The target is the Sigma 54 modulation/S30EA-like ribosomal protein.

Target sequence: MPTIEVEVRGEMPPDSAEYARTMVLAVARHARESVLSARVRLTQGRDPKAERSVVARATMDVNGRPARARVAAETTHEAIDLLRNRLDYRLARLEHWRLWPGSMSADPYEQRPGQPKP

Starting binder sequence: SEEERRFRREARRLVRDVNRVIEEYKGTDEIEDMIEDIRDAVDEFVDRIGNQRAYIDVPLPGYNEILRIKIENGLIYMGLAKGNKPLTIRQ

All structures here were predicted, and every verdict on binding was computed from their interfaces rather than measured.

The first mutant changed tyrosine 77 to histidine in the binder's third strand, and it ranked lower than the starting design. Histidine still lay against the target's Arg98 and Trp100, but the binder shifted and its Glu44 lost a hydrogen bond to target Tyr89. The smaller, more polar ring may have covered those long side chains less well.

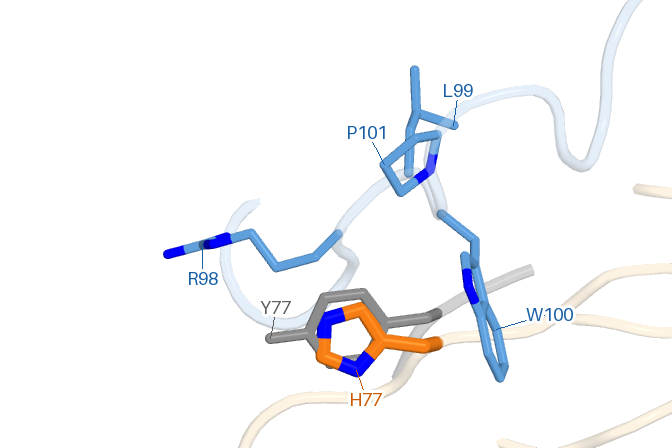
Tyrosine 77 to histidine near target Arg98 and Trp100, with the old side chain in gray, the new one in orange and target residues in blue. Each close-up shows one of several predicted models, with close polar atoms joined by dashes; only those that persist from model to model count as bonds in the text.

Mutating glutamate 44 to methionine, in the binder's second helix, left the ranking essentially unchanged. The hydrogen bond to target Tyr89 gave way to a glancing contact, which suggested that this bond was worth little by itself. The starting design remained the baseline.

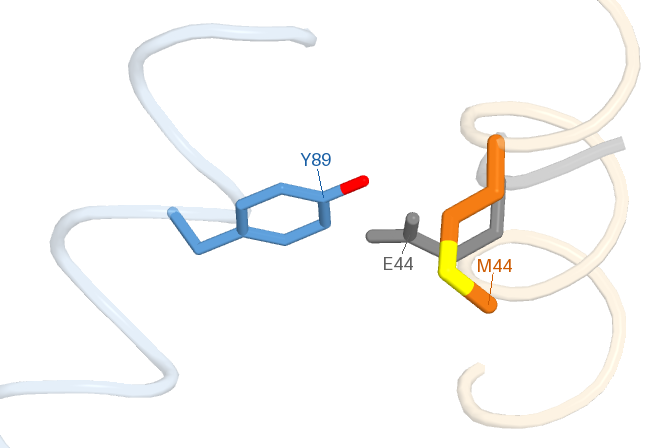
Glutamate 44 to methionine beside target Tyr89.

Leucine 80 to glutamine, in the binder's third strand, was expected to make no real difference to affinity and was not kept. Leucine had only grazed the target's Ser103, Met104 and Ser105, and glutamine found no lasting partner. The binder moved, trading some contacts for others, but there had apparently been little to lose at this position.

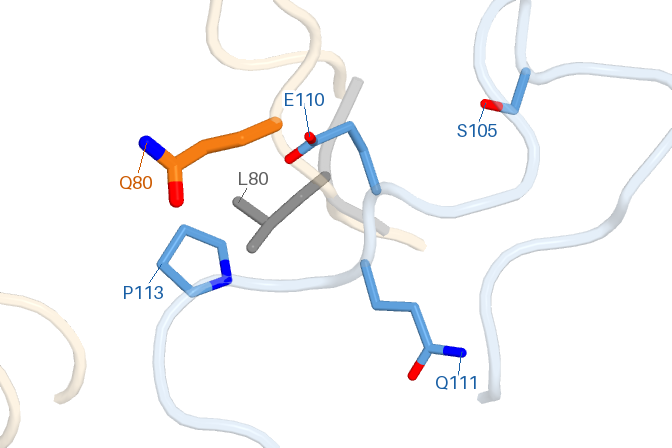
Leucine 80 to glutamine, with target Ser105, Glu110, Gln111 and Pro113.

With leucine 80 to tyrosine, the binder ranked higher, and this mutant became the baseline. The larger side chain reached target Pro113, and proline is a common packing partner for aromatic rings. Elsewhere, binder Tyr25 settled against target Arg70 and hydrogen-bonded to it, so the benefit may not have been entirely local.

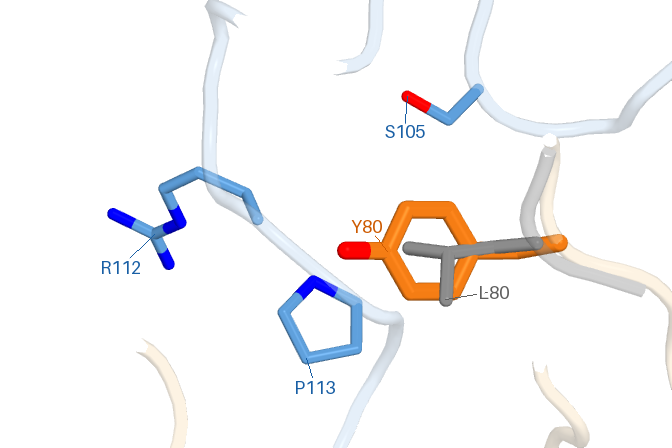
Leucine 80 to tyrosine, with target Ser105, Arg112 and Pro113.

The next mutant combined glutamate 32 to leucine, arginine 39 to asparagine and tyrosine 77 to serine, and ranked far below the baseline. In the baseline, binder Glu32 formed a salt bridge with target Arg68, while binder Arg39 rested on target Trp97 and binder Tyr77 on target Arg98 and Trp100. The mutant could not be placed reliably on the target, leaving no new contacts to read and no single mutation to blame.

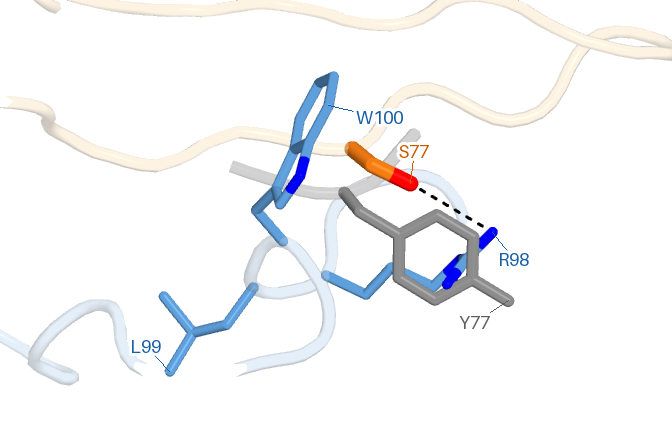
Tyrosine 77 to serine, with target Arg98, Leu99 and Trp100.

On its own, glutamate 32 to leucine was expected to enhance affinity, and it was carried forward. This residue in the binder's second helix gave up its salt bridge but still packed against target Arg68, whose long aliphatic stem can plausibly suit a leucine. The gain came even though binder Tyr25 and Tyr80 lost their new contacts. The triple mutant's failure therefore probably involved one or both of its other mutations.

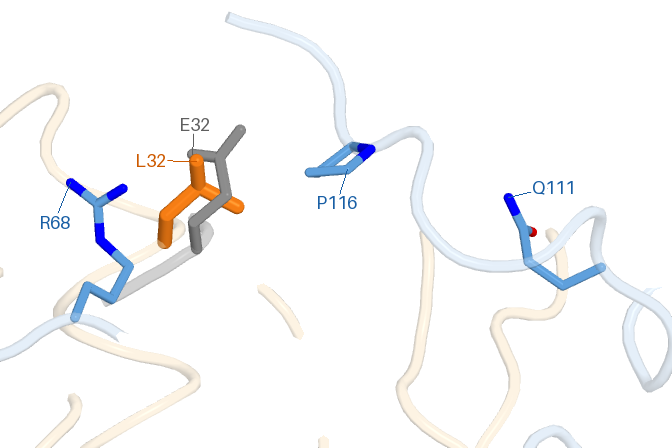
Glutamate 32 to leucine, with target Arg68, Gln111 and Pro116.

Changing tyrosine 63 to tryptophan in a binder loop produced a tie with the baseline, which stayed in place. Tyrosine had made no consistent contact, whereas the indole reached Gln115, Pro116 and Pro118 at the target's C-terminus. That tail may be too mobile to reward extra packing.

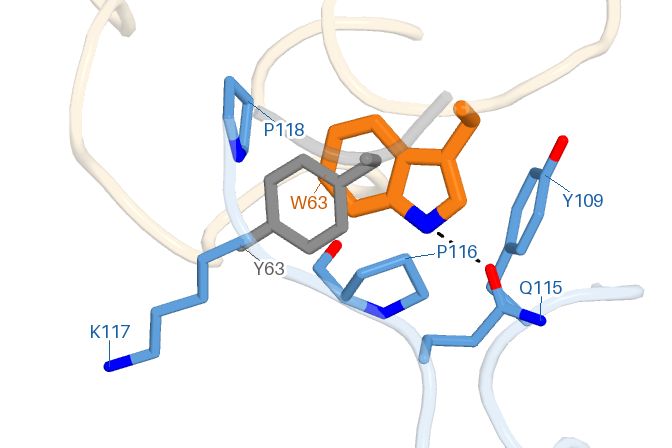
Tyrosine 63 to tryptophan, with target Tyr109 and the stretch from Gln115 to Pro118.

Tyrosine 80 to phenylalanine was expected to reduce affinity. Phenylalanine actually packed against target Arg112 and Pro113, where tyrosine had by then only brushed Arg112. However, the binder shifted, and its Met78 lost the backbone hydrogen bonds to target Arg98 and Trp100. Weaker strand pairing probably outweighed the added packing, though the contacts did not reveal why removing a hydroxyl had this effect.

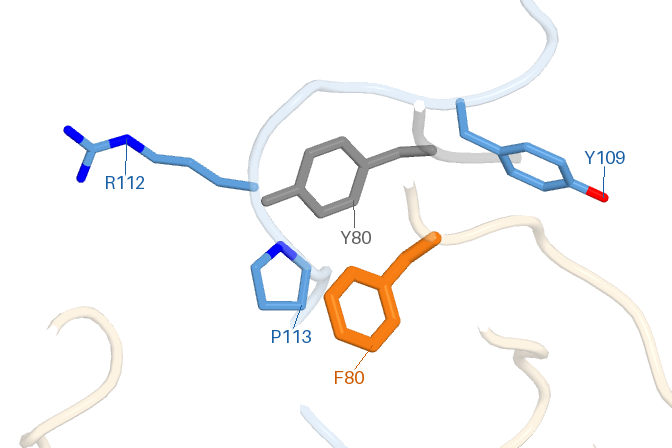
Tyrosine 80 to phenylalanine near target Tyr109, Arg112 and Pro113, with the old binder laid onto the new pose.

A steep fall in rank followed arginine 39 to leucine, in the binder's second helix. Leucine kept arginine's contact with target Trp97 and added Arg93 and Tyr109, but the binder moved, breaking the salt bridges from its Asp33 to target Arg68 and from its Asp47 to target Arg93. Arginine can lay both its stem and its charged end against an indole, and that may have helped hold the helix in position.

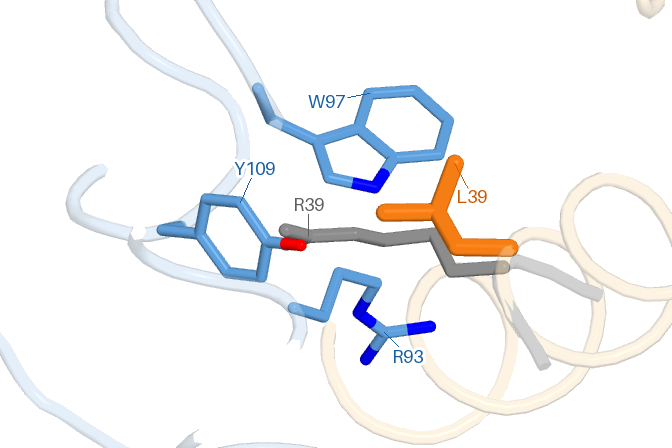
Arginine 39 to leucine, with target Arg93, Trp97 and Tyr109.

Together, aspartate 43 to glutamate, tyrosine 77 to phenylalanine and lysine 82 to glutamate were expected to reduce affinity sharply. In the binder's second helix, Glu43 preserved aspartate's contacts with target Tyr89, Arg93 and Trp97, adding a salt bridge to Arg93 and a hydrogen bond to His96. Binder Phe77 stayed on target Arg98 and Trp100 but left Pro101, and position 82 had no stable partner before or after. The pose shifted and binder Leu75 came off target His96, but the cost could not be assigned to one mutation.

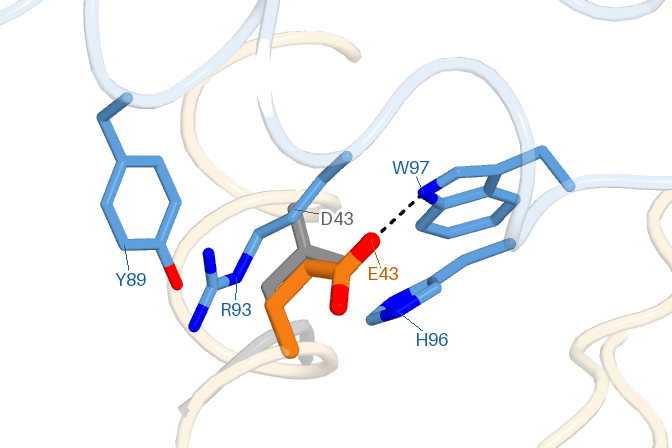
Aspartate 43 to glutamate, with target Tyr89, Arg93, His96 and Trp97.

Aspartate 43 to glutamate was then combined with arginine 68 to histidine and alanine 81 to threonine, and the mutant ranked much lower than the baseline. Binder Glu43 again formed a salt bridge with target Arg93. In the binder's strands, His68 retained the contact with target Trp100 and added Met104, which Thr81 just grazed. These gains did not explain the loss. The longer acid at 43, common to both poor mutants, was a suspect but was never tested alone.

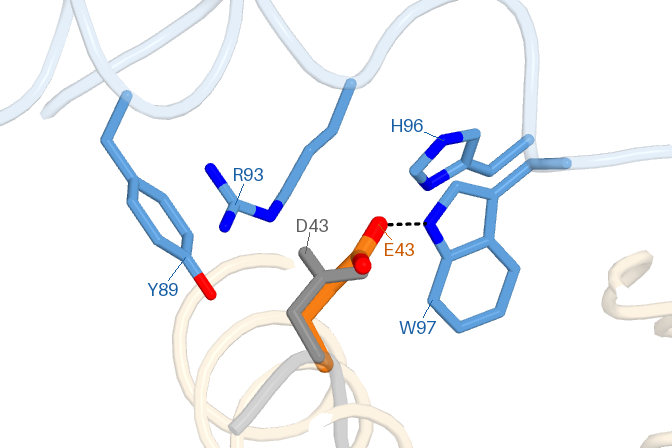
Aspartate 43 to glutamate in this mutant, with target Tyr89, Arg93, His96 and Trp97.

A mutant carrying glutamate 30 to aspartate, arginine 68 to glutamine and isoleucine 69 to phenylalanine ranked lower. In a binder loop, Asp30 kept the salt bridge to target Arg57 and added one to Arg70, while binder Gln68 stayed on target Trp100. Binder Ile69 had only skimmed Trp100, but phenylalanine packed on target Trp97, and binder Val42 lost its hold on that ring as the pose changed. Crowding around Trp97 was one possible cause.

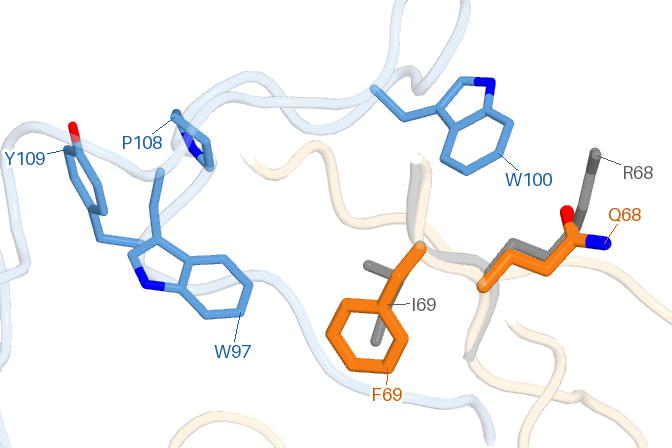
Arginine 68 to glutamine and isoleucine 69 to phenylalanine, with target Trp97, Trp100, Pro108 and Tyr109.

Tyrosine 63 to tryptophan, leucine 75 to isoleucine and methionine 78 to glutamine were jointly expected to enhance affinity, and all three entered the baseline. This time binder Trp63 lay on target Tyr109. In the binder's third strand, position 75 exchanged target His96 for Arg98, and Gln78 preserved methionine's packing on target Trp97 and its backbone bonds to Arg98 and Trp100. Isoleucine's preference for strands may have helped, but the credit belonged to the set, particularly as Trp63 alone had been neutral.

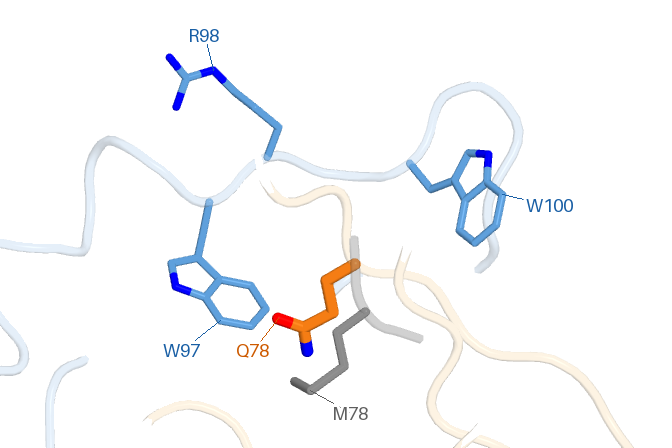
Methionine 78 to glutamine, with target Trp97, Arg98 and Trp100.

The combination of glutamate 30 to aspartate, isoleucine 31 to glutamate and arginine 39 to leucine ranked far lower. No dependable model of the complex emerged. In the baseline, these binder residues had supplied, respectively, a salt bridge to target Arg57, packing on target Tyr109 and packing on target Trp97. A charge at the nonpolar position 31 could have hurt, and Leu39 had already proved costly alone.

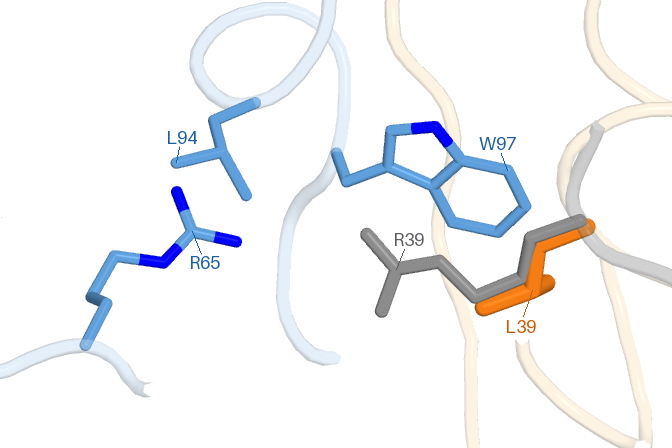
Arginine 39 to leucine near target Arg65, Leu94 and Trp97, with the mutant laid onto the earlier design's pose.

Tested singly on this baseline, arginine 39 to leucine was expected to reduce affinity greatly. Once more the binder had no trustworthy placement. Replacing the arginine that lay on target Trp97 was thus enough to produce such a failure without the mutations at 30 and 31.

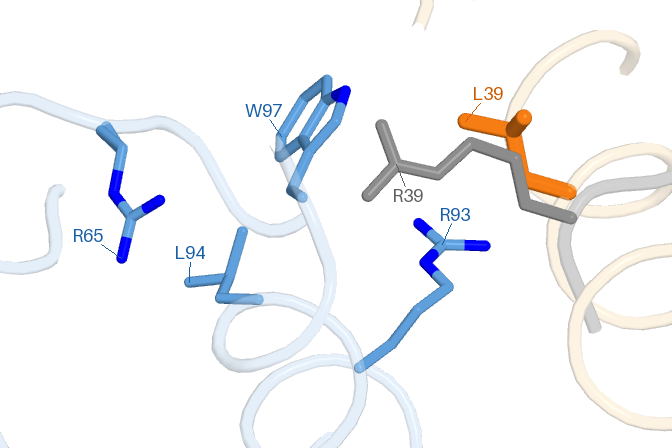
Arginine 39 to leucine, with target Arg65, Arg93, Leu94 and Trp97.

Glutamate 65 to leucine, in the binder's second strand, ranked higher and gave a new baseline. A salt bridge to target Arg112 was exchanged for packing on Pro108 and Gln111, and the binder's Ile31, Leu32 and Ile35 also closed around target Pro108. A small hydrophobic cluster seemed to be worth more here than the ion pair.

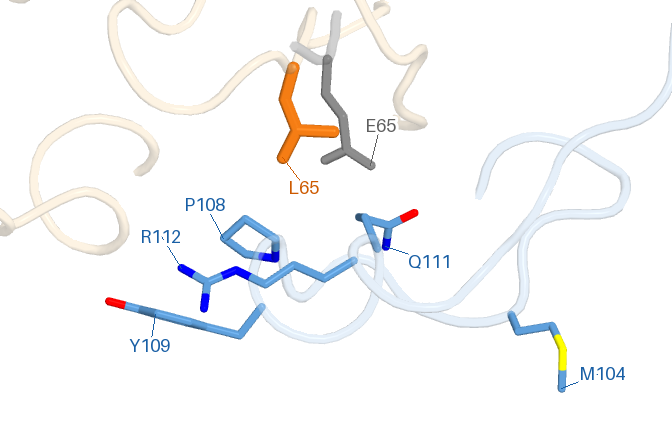
Glutamate 65 to leucine, with target Met104, Pro108, Tyr109, Gln111 and Arg112.

Introducing isoleucine 31 to lysine, tryptophan 63 to arginine and glutamine 78 to valine dropped the binder far down the ranking. Binder Lys31 and Arg63 still touched target Tyr109, and binder Val78 kept the backbone pairing and the contact with target Trp97. However, binder positions 31, 32 and 35 all lost target Pro108. Disruption of that cluster, along with added positive charge facing an arginine-rich target, was a plausible explanation, although the mutations were not separated.

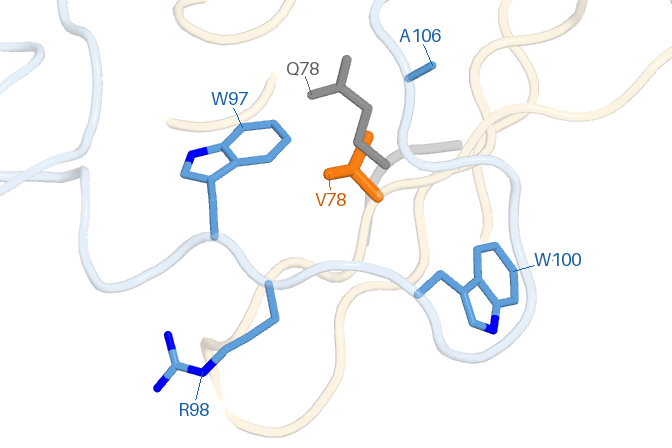
Glutamine 78 to valine, with target Trp97, Arg98, Trp100 and Ala106.

For isoleucine 69 to threonine, in the binder's second strand, affinity was expected to fall. Isoleucine packed on target Trp97 in this baseline, whereas the smaller, polar threonine left it and only skirted Trp100. Binder Leu65 also slipped off target Pro108. Taken with the earlier phenylalanine mutant, this hinted that a medium-sized nonpolar side chain fitted best.

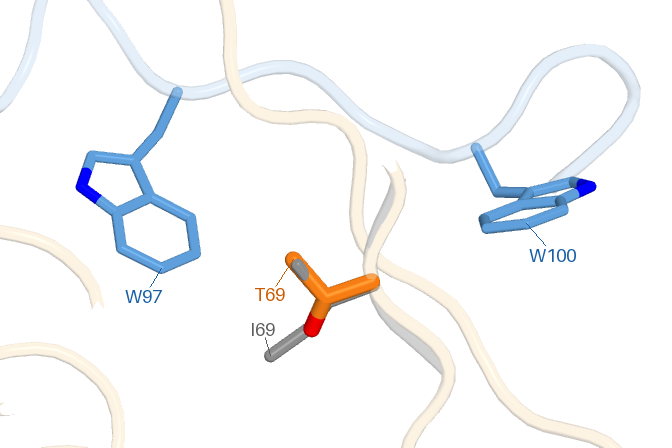
Isoleucine 69 to threonine, with target Trp97 and Trp100.

Arginine 39 to leucine, made on the baseline containing Leu65, ranked much lower. Binder Arg39 sat close to target Arg65, so removing its charge might have seemed helpful. Yet leucine moved from target Trp97 to Arg93, and the binder's Val42 and Asp43 lost Trp97 too. New salt bridges from binder Glu36 and Asp40 did not compensate, supporting the idea that the arginine helped seat the helix.

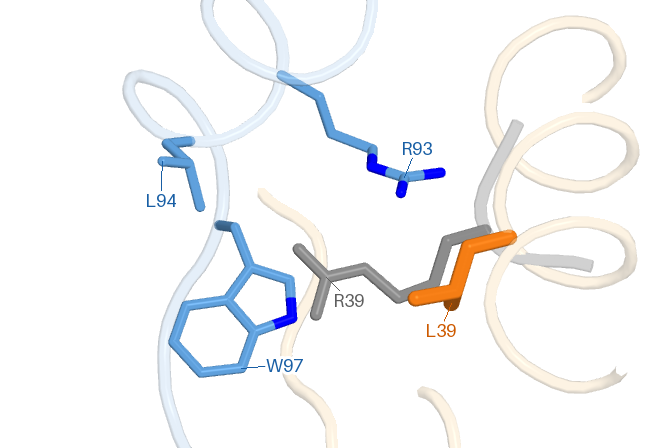
Arginine 39 to leucine on the Leu65 baseline, with target Arg93, Leu94 and Trp97.

The best design carried Leu32, Trp63, Leu65, Ile75, Gln78 and Tyr80. It ranked far above the starting binder, and its interface was predicted with confidence.

Final binder sequence: SEEERRFRREARRLVRDVNRVIEEYKGTDEILDMIEDIRDAVDEFVDRIGNQRAYIDVPLPGWNLILRIKIENGIIYQGYAKGNKPLTIRQ

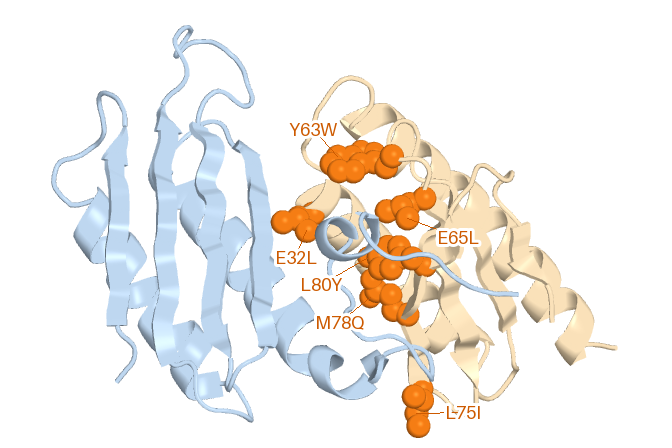
The final complex, with the target in pale blue, the binder in pale orange and the side chains that differ from the start as orange spheres.

Overall, the predictions favored a binder built around target Trp97, enclosing it with Arg39, Val42, Asp43, Ile69, Ile76 and Gln78. They favored backbone pairing from binder positions 76 and 78 to target His96, Arg98 and Trp100, with Tyr77 covering the latter two. Around target Pro108 and Tyr109 they preferred nonpolar side chains: the binder's Ile31, Leu32, Ile35, Trp63 and Leu65. Tyrosine was the best residue tried at binder position 80, and it ended up packing there too, with a hydrogen bond to the backbone of target Ala106. Acids at binder positions 30, 33, 37, 40 and 47 met the target's Arg57, Arg68, Arg86, Arg90 and Arg93, although none was tested by removing its charge.

The predictions argued most strongly against replacing binder Arg39 with leucine, and also against histidine at 77, threonine at 69 and phenylalanine at 80. Glutamate at 43 and charged residues at 31 appeared only in poor combinations and deserve caution. Extra contacts or salt bridges were not enough to raise a design's rank, especially when the strand pairing or the packing around target Trp97 and Pro108 suffered.